Client: The target is a CYTH domain-containing protein from Actinomycetes, possibly just one domain of it: MVAVGTETWRRTPGQGKYAKPERERRFLVTGTPEPLEQSRLIEDRYLDGGTLRVRAVRGEGEPVFKLTQKVRPDVDDPSIVAITNLYLSEDEYRMLVALPGADLVKTRSLCAGFAVDVFHGPLAGLVLAEVEVEDLEADLVLPAWLGAEVTRDDRYSGGALAAGRAVI

The starting binder is a nanobody: QVQLAETGGGLVQPGGARTLSCAASESKVSDLVMGWYRQAPGKPRELVAEIYFSNFTSYGDSLKGRFTISRDNAANTVNLQMNNLAPEDTALYYCNALKFYPDGPSNYWGQGTQVTVSS

Backbone model:
Amino acid sequence: MVAVGTETWRRTPGQGKYAKPERERRFLVTGTPEPLEQSRLIEDRYLDGGTLRVRAVRGEGEPVFKLTQKVRPDVDDPSIVAITNLYLSEDEYRMLVALPGADLVKTRSLCAGFAVDVFHGPLAGLVLAEVEVEDLEADLVLPAWLGAEVTRDDRYSGGALAAGRAVI
Amino acid sequence: QVQLAETGGGLVQPGGARTLSCAASESKVSDLVMGWYRQAPGKPRELVAEIYFSNFTSYGDSLKGRFTISRDNAANTVNLQMNNLAPEDTALYYCNALKFYPDGPSNYWGQGTQVTVSS
């Protein structure tokens, strides 16, 4: 008998129907994106020893809390991740954010279809732009305020930035 | 408009301690990203500490362990505890707040409070 894929009950991180592919292109921002819309603060803790990130999103209105698991199907390609998300109550967020990890804080805004991230704290001065795509090879219209594409540069992943592994 | 008032500055001896306080008005400190910056004469303004909504904090280089930022929602203040002060810590200390509006964030600054560490 030949087993096809995984057993129905056995899964490892990033496997199964709840993990979805996320394909993103990522750029340095060297100009001034305008107009900015829907600006909000994102507070991330990348939990030690694993693939989990606890996130709070704060702006006008009620905060949003989320637990995310990101796993790379191909360790050599940071542009594609298998991502699983679930929303948290505030109490669940407080429980999980108490775990040890590395912190990353940024202001995210929308501009010209991109998510523009302005980093705070030790990463102050760094600005990145991201766009989710269905096809990494698709042509994009690139605003003039974008700099170098860093899609496949692992130093600009959220985990690397939180850990202080990026050279800015 | 968010208004910030710093208190707690003054003269302190080397090795001493001091607590700065920043009172906010027109907004709750729980709705703000709050921080302390300092500027010595002839030097650029530099980060001392920031506190975010979920008690995440950032500190300027080599200040962690000596300086501690905290938020007091009941008093509507953000405080900076400074320990083991040295003459290099002499500066004008500014409170900063970042508030989010529908069309983007805005920074607000206090007028500053002087801390002078004498020998």

Where does it sit?

Consultant: It lies across target strands carrying R40, L41, E43 to R45, R58, D103, V105 and T107. Around them are the target's helical Y93 and V97 and loops that include S39, G59, E60 and H120 to P122. Numbering is sequential along each chain, with no antibody scheme. Every structure and outcome here comes from computational prediction, and none from laboratory measurement.

Client: The first variant pairs Y52L with Y101L. What do those tyrosines touch, and how does it fare?

Consultant: The binder's Y52, in CDR2, rests against target V105 and H120, while Y101, in CDR3, grazes target E60. The pair is predicted to weaken binding greatly. No reliable pose emerges, so there are no new contacts to read, and this variant alone cannot assign blame.

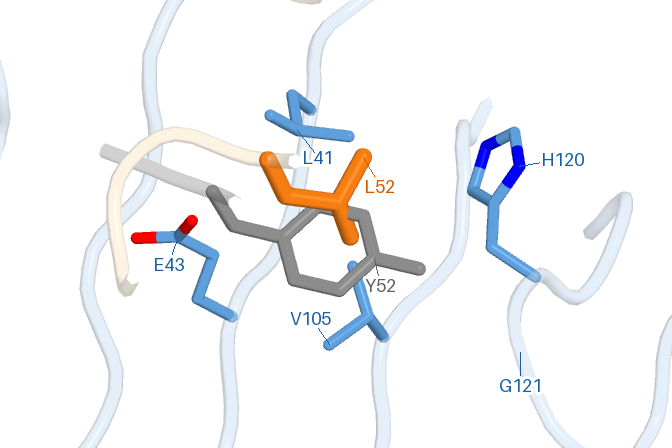
Y52L near target L41, E43, V105 and H120, with the old side chain gray, the new one orange and target residues blue. These views use one predicted model apiece and draw its polar contacts as dashes; the description keeps to bonds found in a majority of the models.

Client: What about V33H, in CDR1, where the valine leans on target L41?

Consultant: It is predicted to be severely damaging, and the binder's placement becomes uncertain. Valine against leucine is a compact hydrophobic match, which a larger, more polar histidine probably spoils.

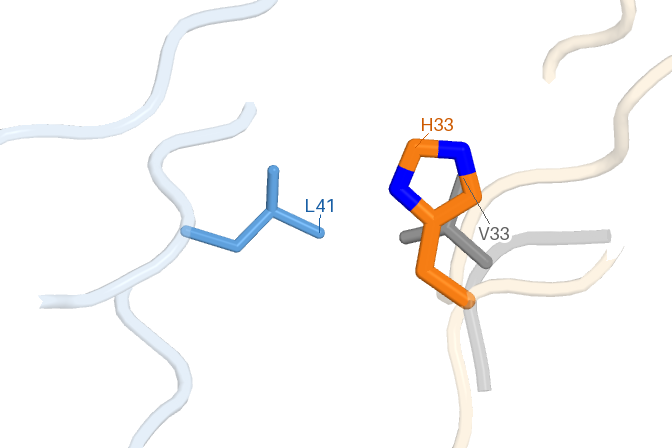
V33H beside target L41.

Client: And Y52L alone, replacing the ring that meets target V105 and H120?

Consultant: It is far inferior by the score, again without a dependable pose. This swap is therefore enough to cause a loss like that of the first pair. Leucine is hydrophobic, but it may lack the reach and flat face of tyrosine.

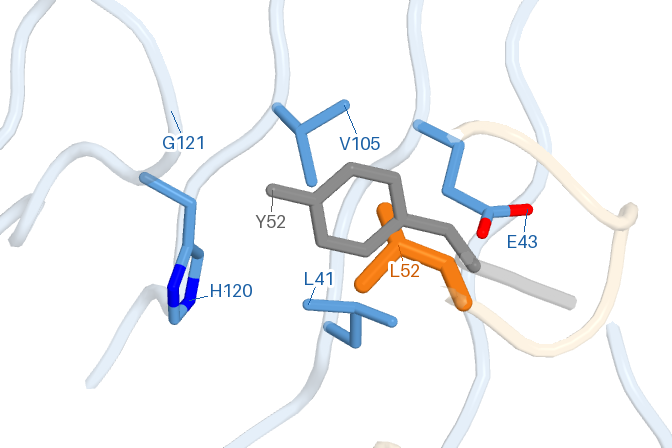
Y52L among target L41, E43, V105, H120 and G121.

Client: Suppose those two tyrosines, by target V105 and H120 and by E60 respectively, undergo Y52G and Y101F.

Consultant: Predicted binding weakens sharply, and no pose can be trusted. Glycine removes the whole side chain whereas phenylalanine drops only a hydroxyl, so Y52G is the likelier cause. The starting sequence remains the working design.

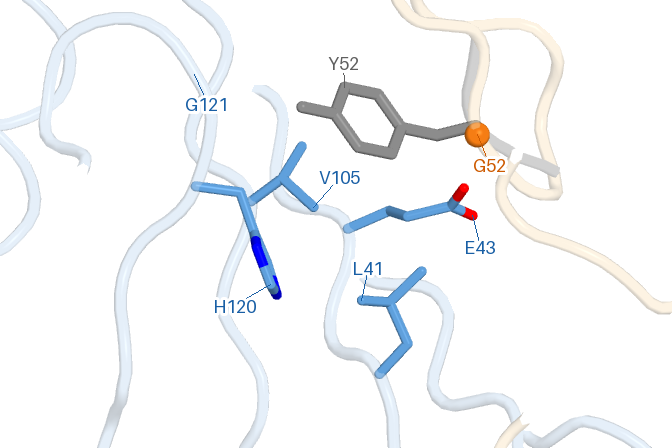
Y52G laid onto the earlier design's pose, near target L41, E43, V105 and H120.

Client: Next come P102S and P105V in CDR3. What happens there?

Consultant: The binder's P102 lies against target E60, and its P105 against target T107. Together the swaps are predicted to strengthen binding greatly, and both enter the working design. S102 hydrogen-bonds to E60, once through backbone and once through its side chain, while the new valine only brushes target S39 and T107. Elsewhere, binder F56 gains contact with target V105, and binder F100 with target S39 and G59. A hydroxyl suits a carboxylate, and shedding two prolines may let the loop settle, but neither swap can take sole credit.

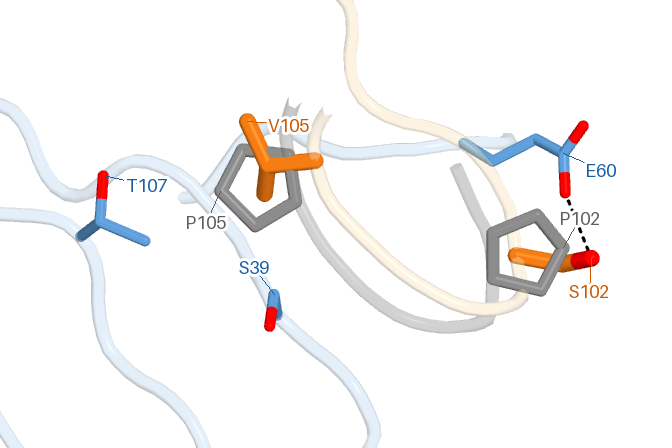
P102S and P105V with target S39, E60 and T107.

Client: From there, how does F53N with S102K do?

Consultant: The binder's F53, in CDR2, covers target L41 and R58 and has a backbone hydrogen bond to E43, while S102 has its two bonds to target E60. The variant is far inferior by the score. The backbone bonds survive and N53 still meets R58, but binder positions 52 and 53 both lose their packing against L41. K102 also lacks serine's side-chain bond and forms no salt bridge with E60. Either loss could be responsible.

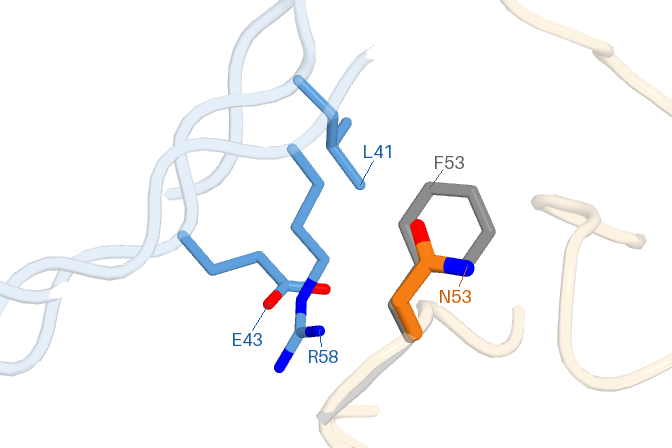
F53N with target L41, E43 and R58.

Client: What of F56M? That CDR2 ring touches target E43, D44, R45, V97, D103 and V105.

Consultant: It is predicted to be advantageous and joins the working design. Methionine has a smaller footprint here, against target E43 and D103, so the contacts don't explain the gain. Perhaps a flexible chain fits this largely charged patch more comfortably than a rigid ring.

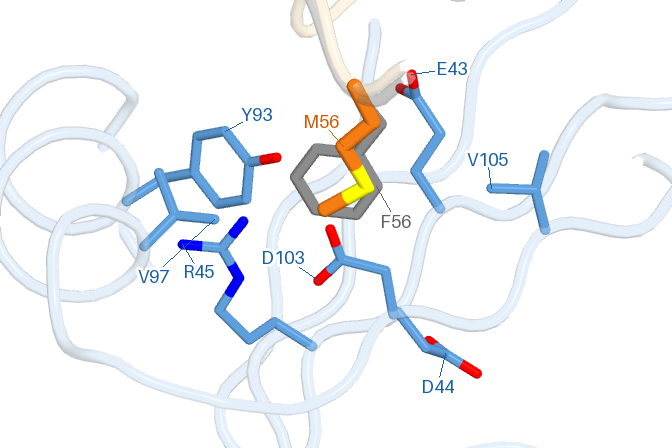
F56M amid target E43, D44, R45, V97, D103 and V105.

Client: Then Y52W and F53K together?

Consultant: In the working design, Y52 contacts target L41, E43, V105 and H120, and F53 retains L41, R58 and its backbone bond to E43. The combination is predicted to be highly damaging and yields no credible pose. Tryptophan may be too bulky, and lysine would bring positive charge near target R58, though their effects cannot be separated.

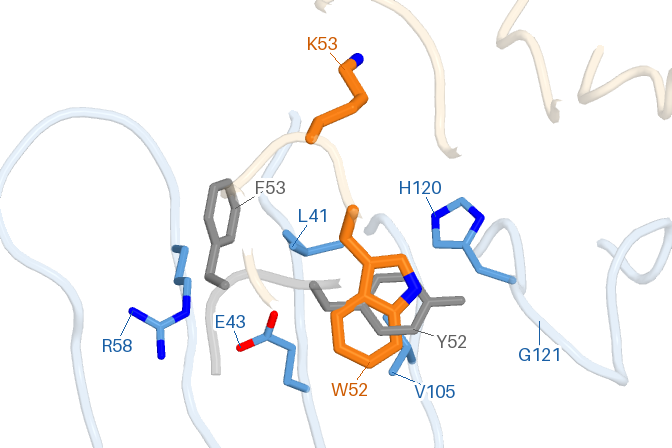
Y52W and F53K with target L41, E43, R58, V105 and H120.

Client: How does Y52V fare in that same cluster of target L41, E43, V105 and H120?

Consultant: It is predicted to weaken binding substantially. Valine keeps the first three contacts but loses H120, which instead touches and hydrogen-bonds to binder E50. That substitute apparently cannot make up for a ring spanning the whole cluster.

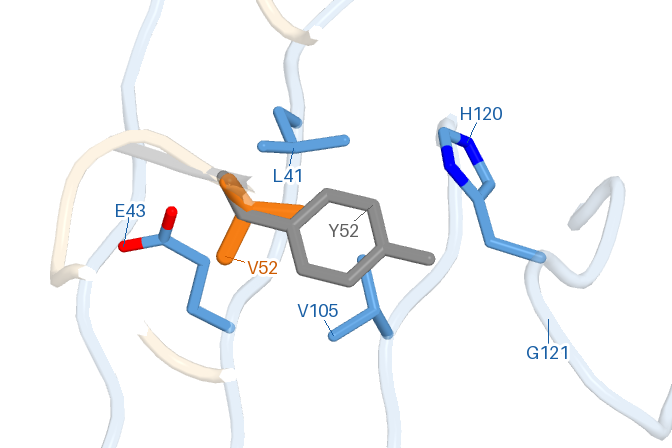
Y52V facing target L41, E43, V105 and H120.

Client: And Y101F by itself, where the tyrosine just skims target E60?

Consultant: It is predicted to be tolerated, with no real change, so the working design keeps tyrosine. Phenylalanine makes only glancing contact with target S39 and E60. The hydroxyl seems dispensable, which supports blaming Y52G in the earlier pair.

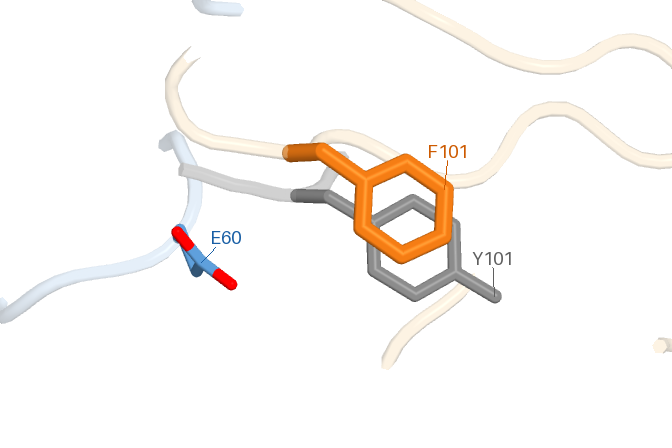
Y101F beside target E60.

Client: The binder's L98, in CDR3, has only a light contact with target H120. What does L98P do?

Consultant: The variant is far inferior by the score. Proline makes no lasting target contact, and binder V33 loses its packing against target L41, although binder S102 gains a backbone-to-backbone bond with target Q38. Proline restricts the backbone and removes an amide hydrogen, so it may distort the base of CDR3. A residue can matter to shape while touching little.

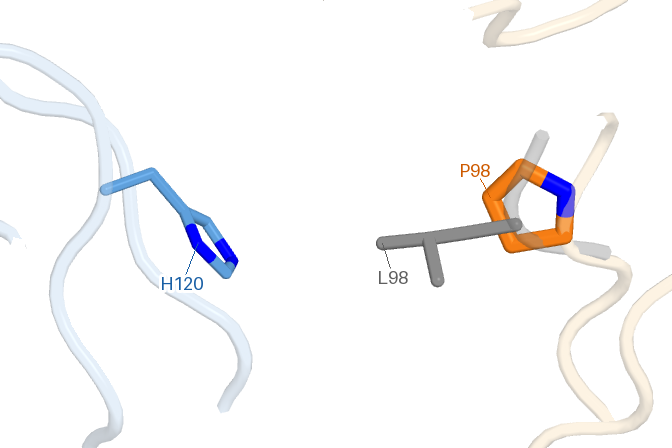
L98P near target H120.

Client: What about S58A with Y101T?

Consultant: The binder's S58, in CDR2, brushes target G121 and P122, and Y101 brushes target E60. This variant is about level by the score and is not carried forward. Alanine and threonine keep the same faint contacts, suggesting that both positions lie on a permissive rim.

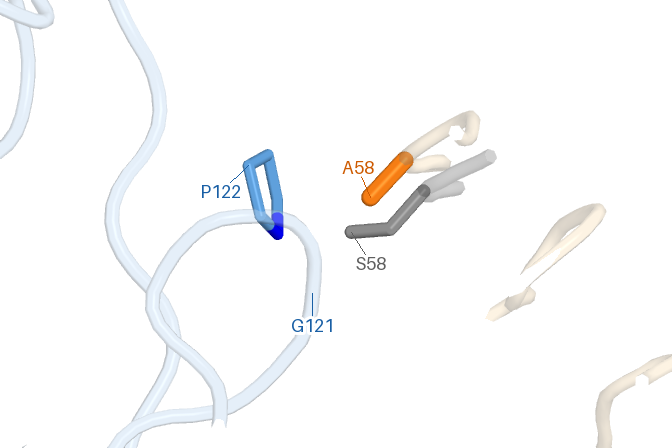
S58A beside target G121 and P122.

Client: Y52H puts a different ring where tyrosine meets target L41, E43, V105 and H120. What is the result?

Consultant: It is predicted to be very damaging, with no settled placement of the binder. Histidine is smaller and more polar, so aromatic character alone appears insufficient.

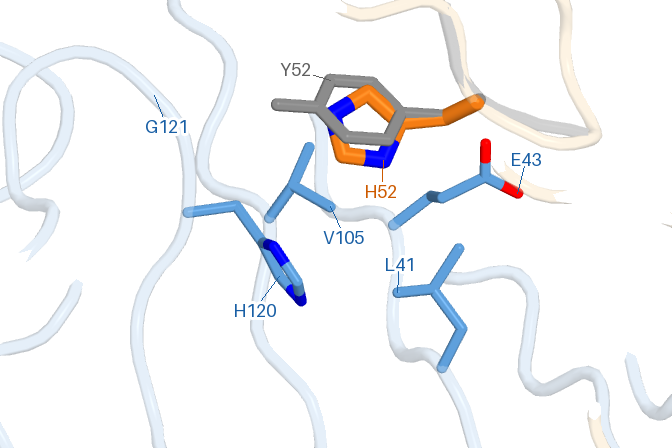
Y52H laid onto the earlier design's pose, with target L41, E43, V105 and H120.

Client: And M56I, where methionine lies against target E43 and D103?

Consultant: That is predicted to weaken binding, so methionine stays. Isoleucine keeps target D103 but loses E43. Its size is similar, but branching next to the backbone probably makes it less able to follow this surface.

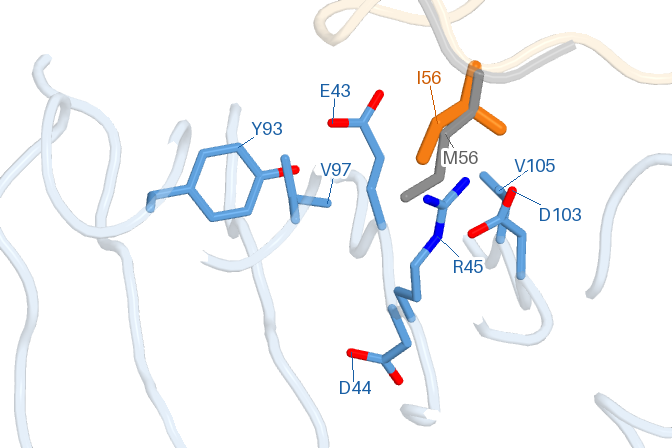
M56I amid target E43, D44, R45 and D103.

Client: How about Y52N with S102D?

Consultant: The binder's Y52 spans the cluster from target L41 to H120, and S102 hydrogen-bonds to target E60. The pair is predicted to weaken binding drastically, leaving no trustworthy pose. Losing the tyrosine could suffice, judging by the other swaps there. Aspartate might also repel E60, but that effect is not isolated.

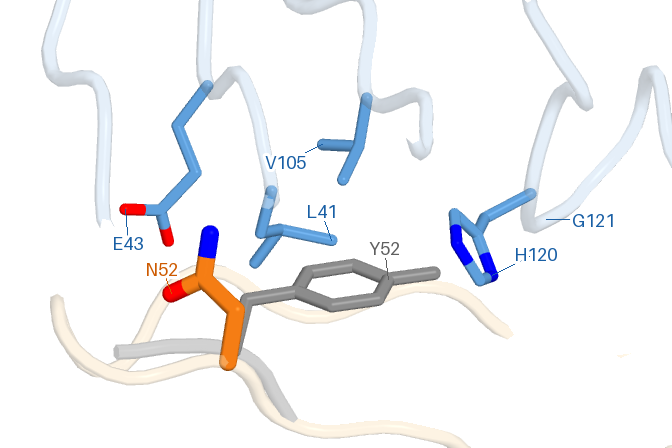
Y52N laid onto the earlier design's pose, beside target L41, E43, V105 and H120.

Client: What do N55G and F100Y do together?

Consultant: The binder's N55, in CDR2, has no consistent target partner, while F100, in CDR3, nestles among target S39, R40, L41, G59 and T107. The variant is superior by the score and becomes the working design. Y100 keeps that packing and adds a hydrogen bond to T107, and G55 lightly touches target E43. Binder S30 gains a backbone bond to target R58, while binder F53 loses its own to E43. The new hydroxyl may help, as may glycine's freedom in the CDR2 turn.

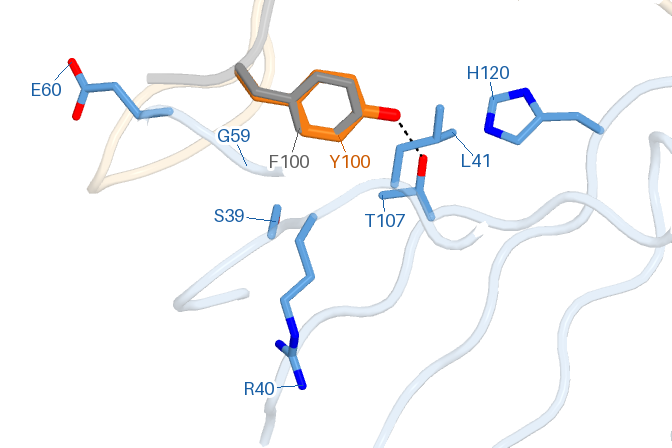
F100Y with target S39, R40, L41, G59 and T107.

Client: Now take Y100F with S102G. The tyrosine bonds to target T107, and the serine at this stage has just a backbone bond to target E60.

Consultant: The pair is predicted to be tolerated, with essentially no change, and the working design stays as it is. F100 keeps the packing without the T107 bond, and G102 keeps the backbone bond. The binder's D103 gains a backbone bond to target Q38 but also presses against the like-charged target E37, and binder S54 loses its hydrogen bond to target Y93. Neither removed hydroxyl looks essential, although gains and losses may be cancelling.

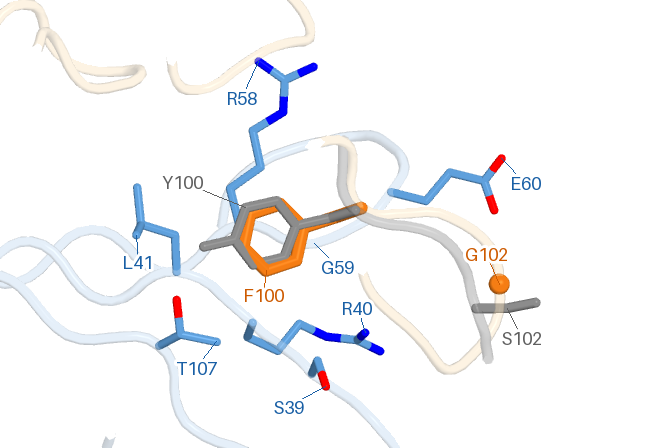
Y100F and S102G with target S39, R40, L41, G59, E60 and T107.

Client: And F53E, where the ring rests on target L41 and R58?

Consultant: It is inferior by the score and is dropped. Glutamate still touches both and restores the backbone bond to target E43, but forms no salt bridge with R58. That arginine also loses its salt bridge with binder D31 and its backbone bond with binder S30, and binder Y52 slips off L41. New hydrogen bonds from binder Y52 to target G121 and from binder S102 to target E60 apparently don't compensate. The ring may help organize this patch in a way an opposite charge cannot.

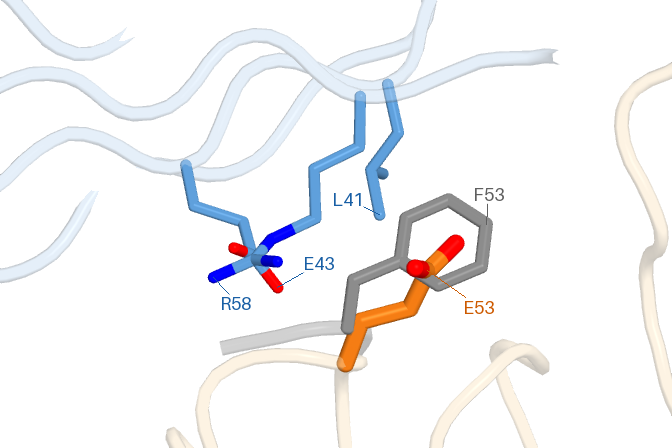
F53E with target L41, E43 and R58.

Client: Which design comes out best overall?

Consultant: The one carrying N55G, F56M, F100Y, P102S and P105V. It is far superior to the start by the score, and its interface is predicted with confidence.

Its sequence is: QVQLAETGGGLVQPGGARTLSCAASESKVSDLVMGWYRQAPGKPRELVAEIYFSGMTSYGDSLKGRFTISRDNAANTVNLQMNNLAPEDTALYYCNALKYYSDGVSNYWGQGTQVTVSS

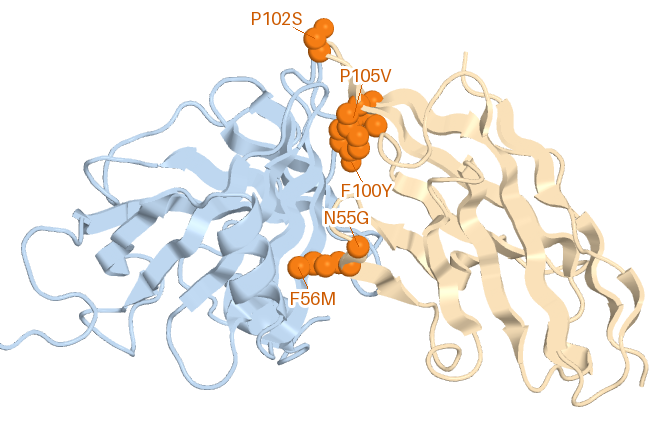
The whole final complex, with the target pale blue, the binder pale orange and side chains that differ from the start as orange spheres.

Client: So what does this target want from a binder?

Consultant: The predictions favor hydrophobic cover around target L41, supplied by the binder's V33, Y52, F53 and an aromatic ring at 100. Tyrosine at 52 is the clearest preference, reaching across to target V105 and H120, and every variant replacing it fares much worse. At binder position 56, flexible methionine is favored over phenylalanine or isoleucine.

Polar contacts surround that core in the model: binder S30 and D31 with target R58, binder S54 with target E43 and Y93, and a backbone bond between binder S102 and target E60. Of those binder positions, only 102 is varied, and it appears to suit a small residue, serine or glycine. The predictions also favor replacing the binder's prolines at 102 and 105 together, and pairing G55 with Y100, while its positions 58 and 101 accept the swaps tried.

They argue against histidine at binder position 33, proline at 98, and polar or charged replacements for F53, even when a nearby target charge seems to invite one.